# Minibinder mutations against a bacterial short-chain dehydrogenase

The target is a bacterial NAD(P)-dependent dehydrogenase of the short-chain alcohol dehydrogenase family.

Target sequence: MLFSGKNIIVTGATGDLGTAITQRLIAQGANVLAVDSNEAGLARLITEVSGPGALHTFVADVSDSEQVLGYATRAFELWGKVDGFVNNAGVQTPVRPIVEFPEEDFDRVMAVNVRGVFLGMKYVLPRMRGGGSVVNMSSALGVVGGAGIVAYVASKHAIIGMSKTAALEQGARGIRVNACAPGPIAGRMTSKLADEVFAGTSKTFAETVPLGRHGTPEDVAGMVAFLLSDDSGYATGTTHSVDGGFTTA

Starting binder sequence: SLAERARRVFEREGLSAKELAEFLWDMIAYMGIAGQLTEQELEEFRKLLNEAYALHQEEERRARQ

A model of the two together, with the target as the first chain:
């Protein structure tokens, strides 16, 4: 199996993307430490995910240095080394023009989306003793802007910058570091509800992206798995879009 | 309005303030950038999103106690 014997940390594991990534890895034989601040969500994840891999959970706020050290230490205690690391935890913001954007929301987004990725790399990279692969989740909005969402856009651009620096520093240790940039992603239920909201109008999501649909969490998990695997062995320091063509024009 | 329809659909399905905010955020971010929503539709979605976001933050604050 593609990840048999591989030890992988996934943050934000209870969200749609995190669940799909974790499921993909477990189905392919990985040992996964699923990290999230949502304790109930982690309990549900244990019941939803199946496969030959092993699933462990850890409750942590990724913006808190001691808690990040905690999950990195737990992974090392379990396995003696970490082979893969997915920084996927993130939060959204209100939508307000820059001149009206609340400072508290700006600071919260930066603490989770930027500081959380920094702290994760700070504590996990030393524990990746046999080389490995890091995937930092950016966004299509990490490569283009969007009106009304300055904090999110800034945070997702920053992740790309940090990925470049980490790749330069870690290459000699055989550690690759890449960003993944999803576009508009929806699960089956959310896509169906969107169709109902726009029913009877001329509007359709299909005209938003060249592939004519939302991506699925599984579409993103496929790219993340590729970047974690040896099949991407010459890819480091770059951003990999999974956005249905949203950013190509 | 589309925003009122979104509220009704999400309430009918028993979905959380967080889930509604995430949906509206995606619509504004992707359909808004692509020019698929009118100014009025954007404003209505923004108002509802900001309401849902505020409810979600309050729920999280209470959960820490």
């Amino acid at each position: 199996m593609l990840f048999s014997g591989k030890n992988i940390i996934v943050t934000g594991a209870t969200g749609d993307l995190g669940t799909a990534i974790t499921q993909r890895l477990i189905a392919q034989g990985a040992n996964v430490l699923a990290v999230d601040s949502n304790e109930a969500g982690l309990a549900r994840l244990i019941t939803e995910v199946s496969g030959p891999g092993a699933l462990h959970t850890f409750v942590a706020d990724v913006s808190d240095s001691e808690q990040v050290l905690g999950y990195a230490t737990r992974a090392f205690e379990l396995w003696g080394k970490v082979d893969g690391f997915v920084n996927n935890a993130g939060v959204q913001t209100p939508v307000r023009p820059i001149v009206e954007f609340p400072e508290e929301d700006f600071d919260r987004v930066m603490a989770v989306n930027v500081r959380g990725v920094f702290l994760g790399m700070k504590y996990v990279l030393p524990r990746m003793r046999g080389g490995g692969s890091v995937v930092n989740m950016s966004s299509a909005l990490g490569v283009v802007g969007g009106a009304g969402i300055v904090a999110y856009v800034a945070s997702k651009h920053a992740i790309i910058g940090m990925s470049k620096t980490a790749a330069l520093e870690q290459g000699a240790r055989g550690i690759r570091v890449n960003a993944c940039a999803p576009g508009p992603i929806a699960g089956r239920m959310t896509s169906k509800l969107a169709d109902e909201v726009f029913a009877g109008t001329s509007k359709t999501f299909a005209e938003t992206v060249p592939l004519g649909r939302h991506g699925t969490p599984e579409d993103v998990a496929g790219m993340v798995a590729f970047l974690l695997s040896d099949d991407s062995g010459y890819a480091t320091g770059t951003t990999h879009s999974v956005d249905g063509g949203f950013t190509t024009a | 309005s589309l925003a009122e329809r979104a509220r009704r659909v999400f309430e009918r399905e028993g979905l959380s303030a967080k889930e509604l905010a995430e949906f509206l955020w995606d619509m504004i971010a992707y359909m808004g950038i692509a020019g698929q929503l009118t100014e009025q539709e954007l404003e209505e979605f923004r108002k509802l999103l900001n309401e849902a976001y505020a409810l979600h933050q309050e729920e999280e604050r209470r959960a820490r106690q």

All structures and mutation effects here come from computation, and none has been measured in an experiment.

## W to F at position 25

What happens with a smaller aromatic ring in the binder's second helix?

Computed binding goes up, and this candidate becomes the reference, the design that further mutations build on and are compared with. W25 donates a hydrogen bond to the backbone of target T93. F25 cannot, but it rests against T93 and still meets target L141, I149 and Y152. The smaller ring may fit this largely hydrophobic patch more comfortably.

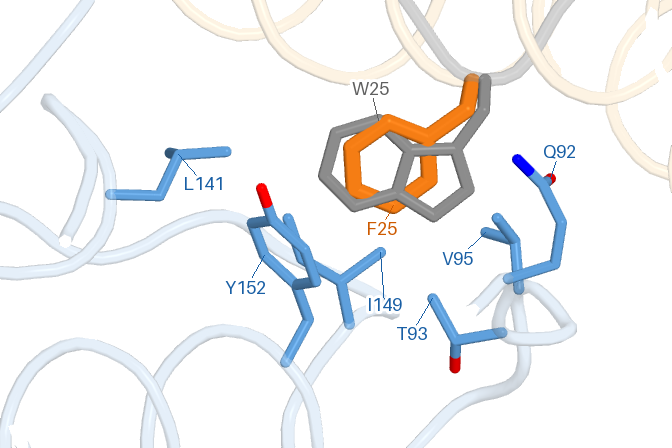
W to F at position 25, with the old side chain gray, the new one orange, and target residues including T93, I149 and Y152 blue. These views use one predicted model apiece and draw its polar contacts as dashes; the text goes by what most predictions agree on, which may be fewer bonds.

## M to Y at position 31

Does tyrosine suit this second-helix site?

The candidate is predicted to bind worse, so M31 stays. Both side chains touch target F198 and F205, but binder E41 loses its packing against target K203. Flexible methionine may settle against the phenylalanines more easily than a rigid ring.

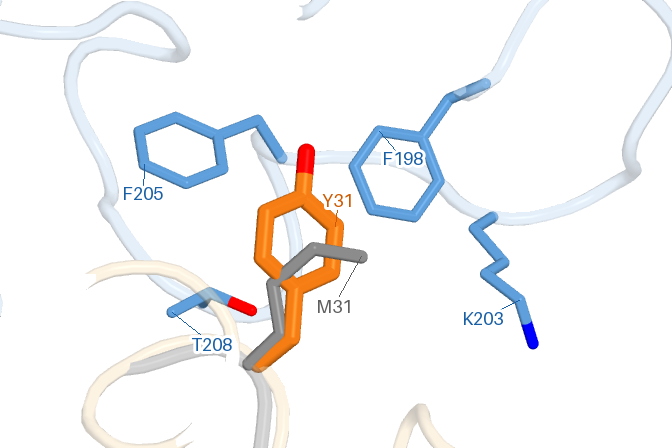
M to Y at position 31, beside target F198, K203 and F205.

## I to R at position 33, A to E at position 54

What follows from adding charges to the second and third helices?

Predicted affinity is higher, and both mutations enter the reference. I33 lies against target G146 and F246. R33 keeps F246, reaches V144 and hydrogen-bonds to the G145 backbone. Position 54 has no steady target contact in either form, so arginine is the likelier contributor, though it is not tested alone.

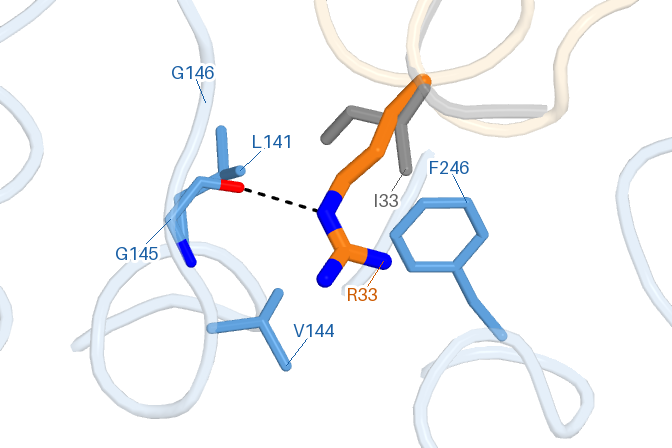
I to R at position 33, with target V144, G145 and F246.

## L to K at position 15, L to N at position 49, E to A at position 54

How does the binder fare when two leucines turn polar and alanine returns?

It is predicted to bind better and becomes the reference. In the third helix, N49 gives up leucine's contact with target P94 but stays against V95 and hydrogen-bonds to its backbone. In the loop, K15 leans on target L193, which leucine only grazes. A54 makes no steady contact. Binder D26 also gains a hydrogen bond to target Q92. The new polar bonds may help, but no single mutation can take the credit.

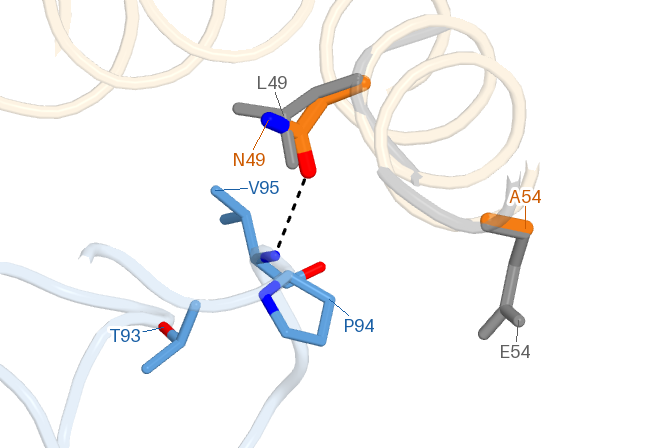
L to N at position 49 and E to A at position 54, with target T93, P94 and V95.

## R to N at position 33

What if a short, neutral amide replaces the arginine?

Computed binding is about the same, and the reference keeps R33. N33 loses target V144 but retains the G145 backbone bond and the F246 contact. These shared interactions seem to matter more than length or positive charge.

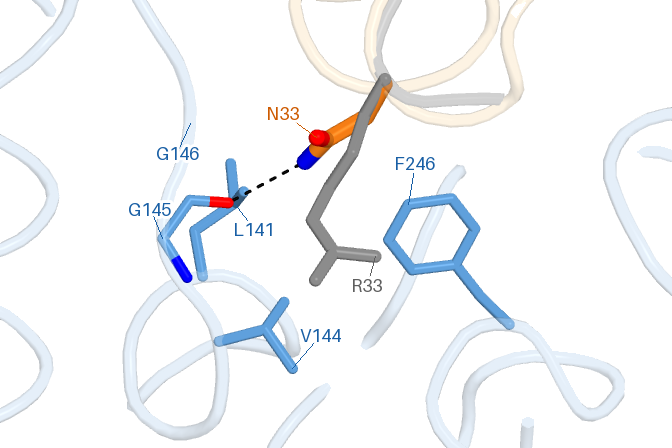
R to N at position 33, near target V144, G145 and F246.

## L to A at position 2, Y to A at position 53

What does trimming side chains in the first and third helices do?

Predicted affinity is lower, and the reference stands. A2 still touches target F198 but loses K203. Y53 covers target T93 and P94 and hydrogen-bonds to D105 and R108, all of which alanine gives up. That is probably the larger cost, even though binder Q57 picks up a bond to D105.

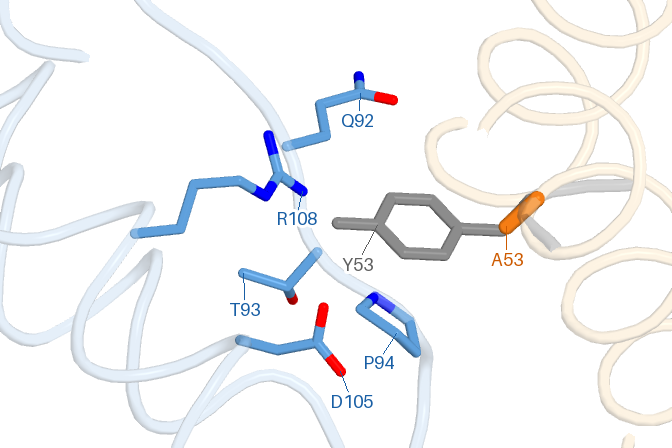
Y to A at position 53, with target T93, P94, D105 and R108.

## R to K at position 5, N to Y at position 49, Y to Q at position 53

Can the third helix's tyrosine move back one turn while the first helix takes a lysine?

Computed binding goes down, so nothing is kept. Y49 bonds to target Q92 and the T93 backbone in place of the V95 backbone, while Q53 only brushes Q92, leaving D105 and R108. The bond from binder D26 to target Q92 also disappears. K5 still bonds to the target's backbone, which points suspicion toward the other two mutations.

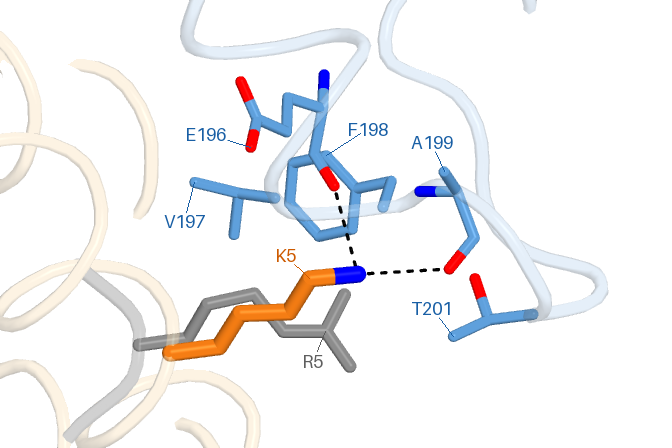
R to K at position 5, beside target E196, V197 and A199.

## A to F at position 29, Y to N at position 30, E to D at position 41

What comes of shifting a ring along the second helix and shortening an acid in the third?

This candidate is predicted to bind far worse and is set aside. N30 loses tyrosine's contacts with target L141 and G183, including the backbone bond, and D41 loses the salt bridge to target K203. F29 reaches target V95, G146, A147 and I149, but binder I28 and D26 let go of V95 and Q92, respectively. The added ring apparently cannot make up for these losses and may cause some of them.

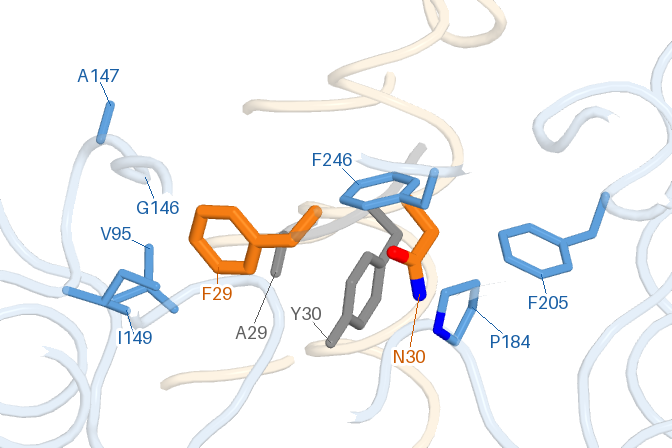
Y to N at position 30 and A to F at position 29, with target V95, I149, P184 and F246.

## V to Y at position 9, D to L at position 26

How do a bulkier first helix and a more hydrophobic second helix compare with the reference?

Predicted affinity is lower, and neither mutation stays. Y9 keeps target L193 and E196 but loses V197, as does binder A6. L26 trades the hydrogen bond to target Q92 for contact with P184 and F205. Crowding by the ring, the missing bond or both could be responsible.

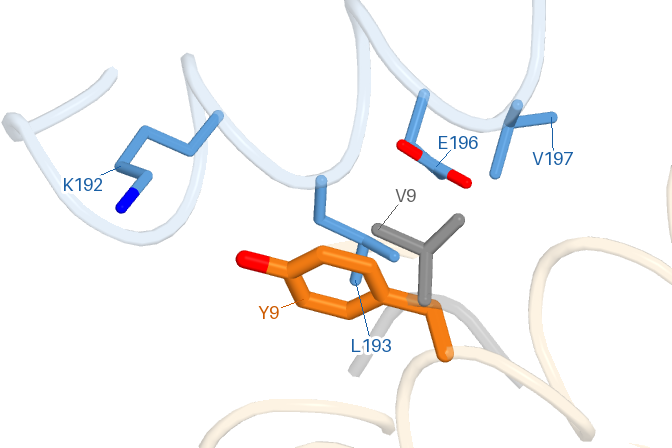
V to Y at position 9, near target L193, E196 and V197.

## E to L at position 22, R to Y at position 33, F to M at position 45

What if the second helix sheds two charges and the third swaps a ring for methionine?

The candidate is predicted to bind worse, leaving the reference unchanged. L22 touches target Q92 as glutamate does, but binder D26 loses its bond there. Y33 keeps target V144 and F246 without the G145 backbone bond that arginine and asparagine share. M45 loses target F198. Any of these losses may contribute.

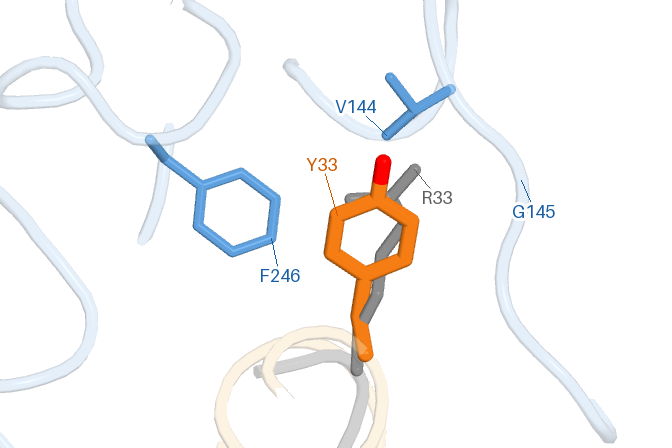
R to Y at position 33, with target V144, G145 and F246.

## V to H at position 9, F to L at position 25, N to Y at position 50

Where does one mutation in each helix lead?

Computed binding goes down sharply, and the reference stays. L25 holds only target T93, losing Q92, I149 and Y152. Y50 lies against target P94 and R96 but forfeits the V95 backbone bond. H9 gains a bond to target E196 and leaves L193. Loss of the ring at position 25 is a plausible cause, though it is not isolated.

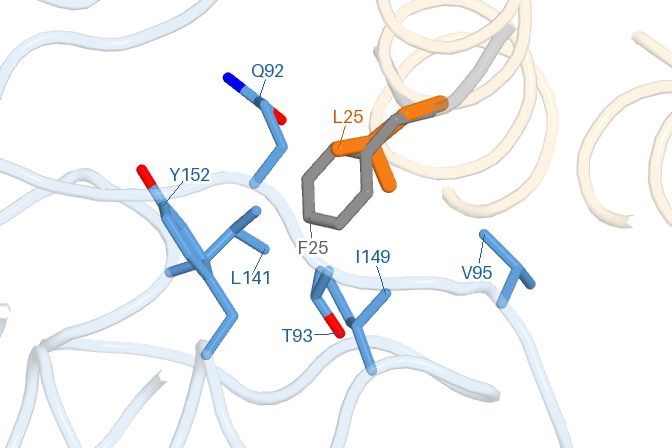
F to L at position 25, with target Q92, T93, I149 and Y152.

## Y to E at position 30, A to N at position 34

Do an acid and an amide suit the end of the second helix?

Predicted affinity is lower, so both are dropped. E30 bonds to target H214 and touches P184 and F205, but leaves L141, G183 and F246. N34 meets target T208 just as alanine does. A carboxylate is probably a poor substitute for a ring in these mostly nonpolar surroundings.

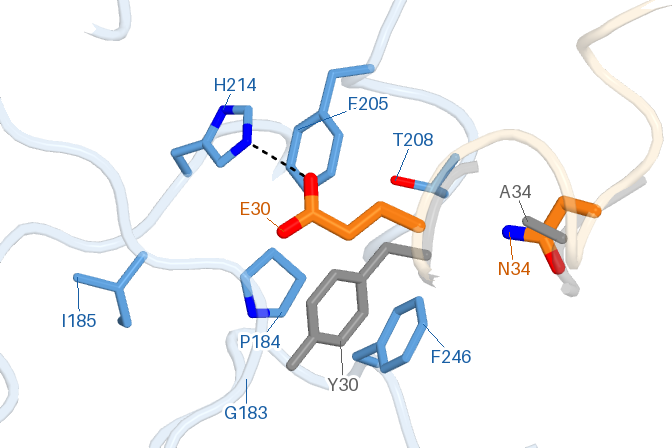
Y to E at position 30 and A to N at position 34, with target P184, T208, H214 and F246.

## R to E at position 5

What does reversing a charge in the first helix do?

Computed binding hardly changes, and R5 is retained. E5 still touches target V197, but loses the backbone bonds to V197 and A199 and sits near the like charge of target E196. Binder R8 forms a salt bridge with E196, which may compensate.

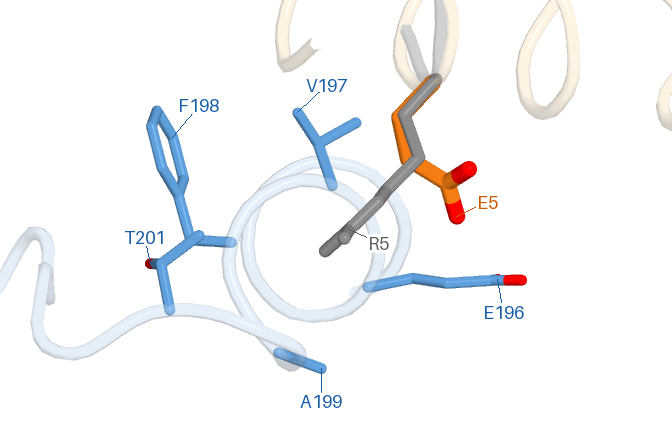
R to E at position 5, beside target E196, V197 and A199.

## R to K at position 5, Y to F at position 30

What happens when lysine is paired with removal of the tyrosine hydroxyl?

The candidate is predicted to bind about as well as the reference, which stays. K5 bonds to the backbone of target E196 and A199. F30 loses the G183 hydrogen bond but preserves the packing against target L141, G183, P184 and F246, suggesting that the ring matters more than the hydroxyl.

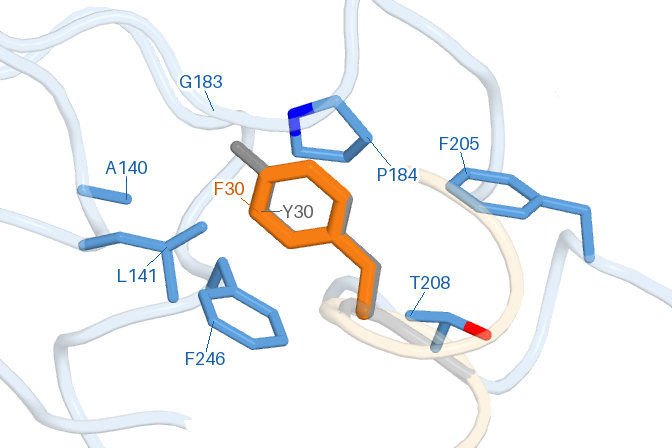
Y to F at position 30, with target L141, G183, P184 and F246.

## V to A at position 9

How does a smaller side chain fare at this first-helix site?

Predicted affinity is essentially unchanged, and V9 remains. Valine contacts target L193, E196 and V197, whereas alanine only skims the first two. That packing appears to contribute little.

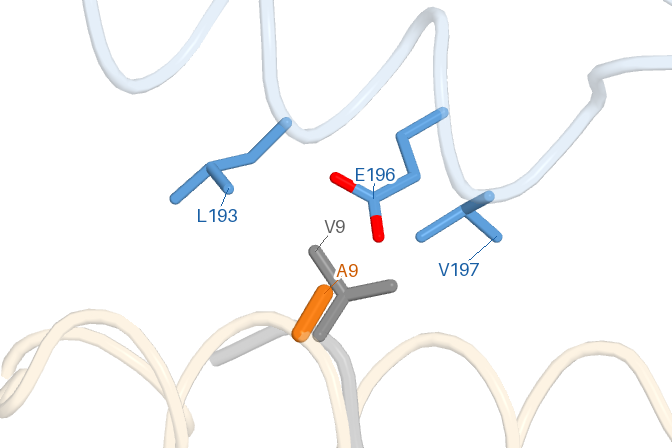
V to A at position 9, near target L193, E196 and V197.

## What the predictions favor

The best design overall is the last reference: SLAERARRVFEREGKSAKELAEFLFDMIAYMGRAGQLTEQELEEFRKLNNEAYALHQEEERRARQ

It is predicted to bind far better than the start and carries L to K at position 15, W to F at position 25, I to R at position 33 and L to N at position 49.

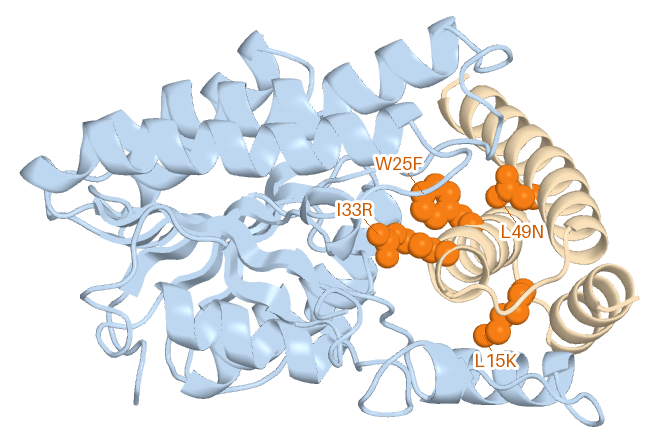
The final complex, with the target pale blue, the binder pale orange and side chains that differ from the start as orange spheres.

The predictions favor an aromatic core on the binder's second helix: phenylalanine at position 25 against target I149 and Y152, and tyrosine or phenylalanine at position 30 against target L141, P184 and F246. At position 31, methionine suits target F198 and F205 better than tyrosine does.

Around this core, they favor polar side chains that reach the target's backbone: arginine or asparagine at position 33 for G145, and asparagines at positions 49 and 50 for V95. The best design also pairs binder D26, E41 and F45 with target Q92, K203 and F198, respectively, and binder Y53 with target D105 and R108. Most of these assignments are inferred from combined mutations.

Binder position 5 tolerates a charge reversal, and position 9 a smaller side chain. The changes to avoid, according to the predictions, are removing the rings at positions 25, 30 and 53 and trading the hydrogen bonds at positions 26, 33, 49 and 50 for bulkier or more hydrophobic side chains.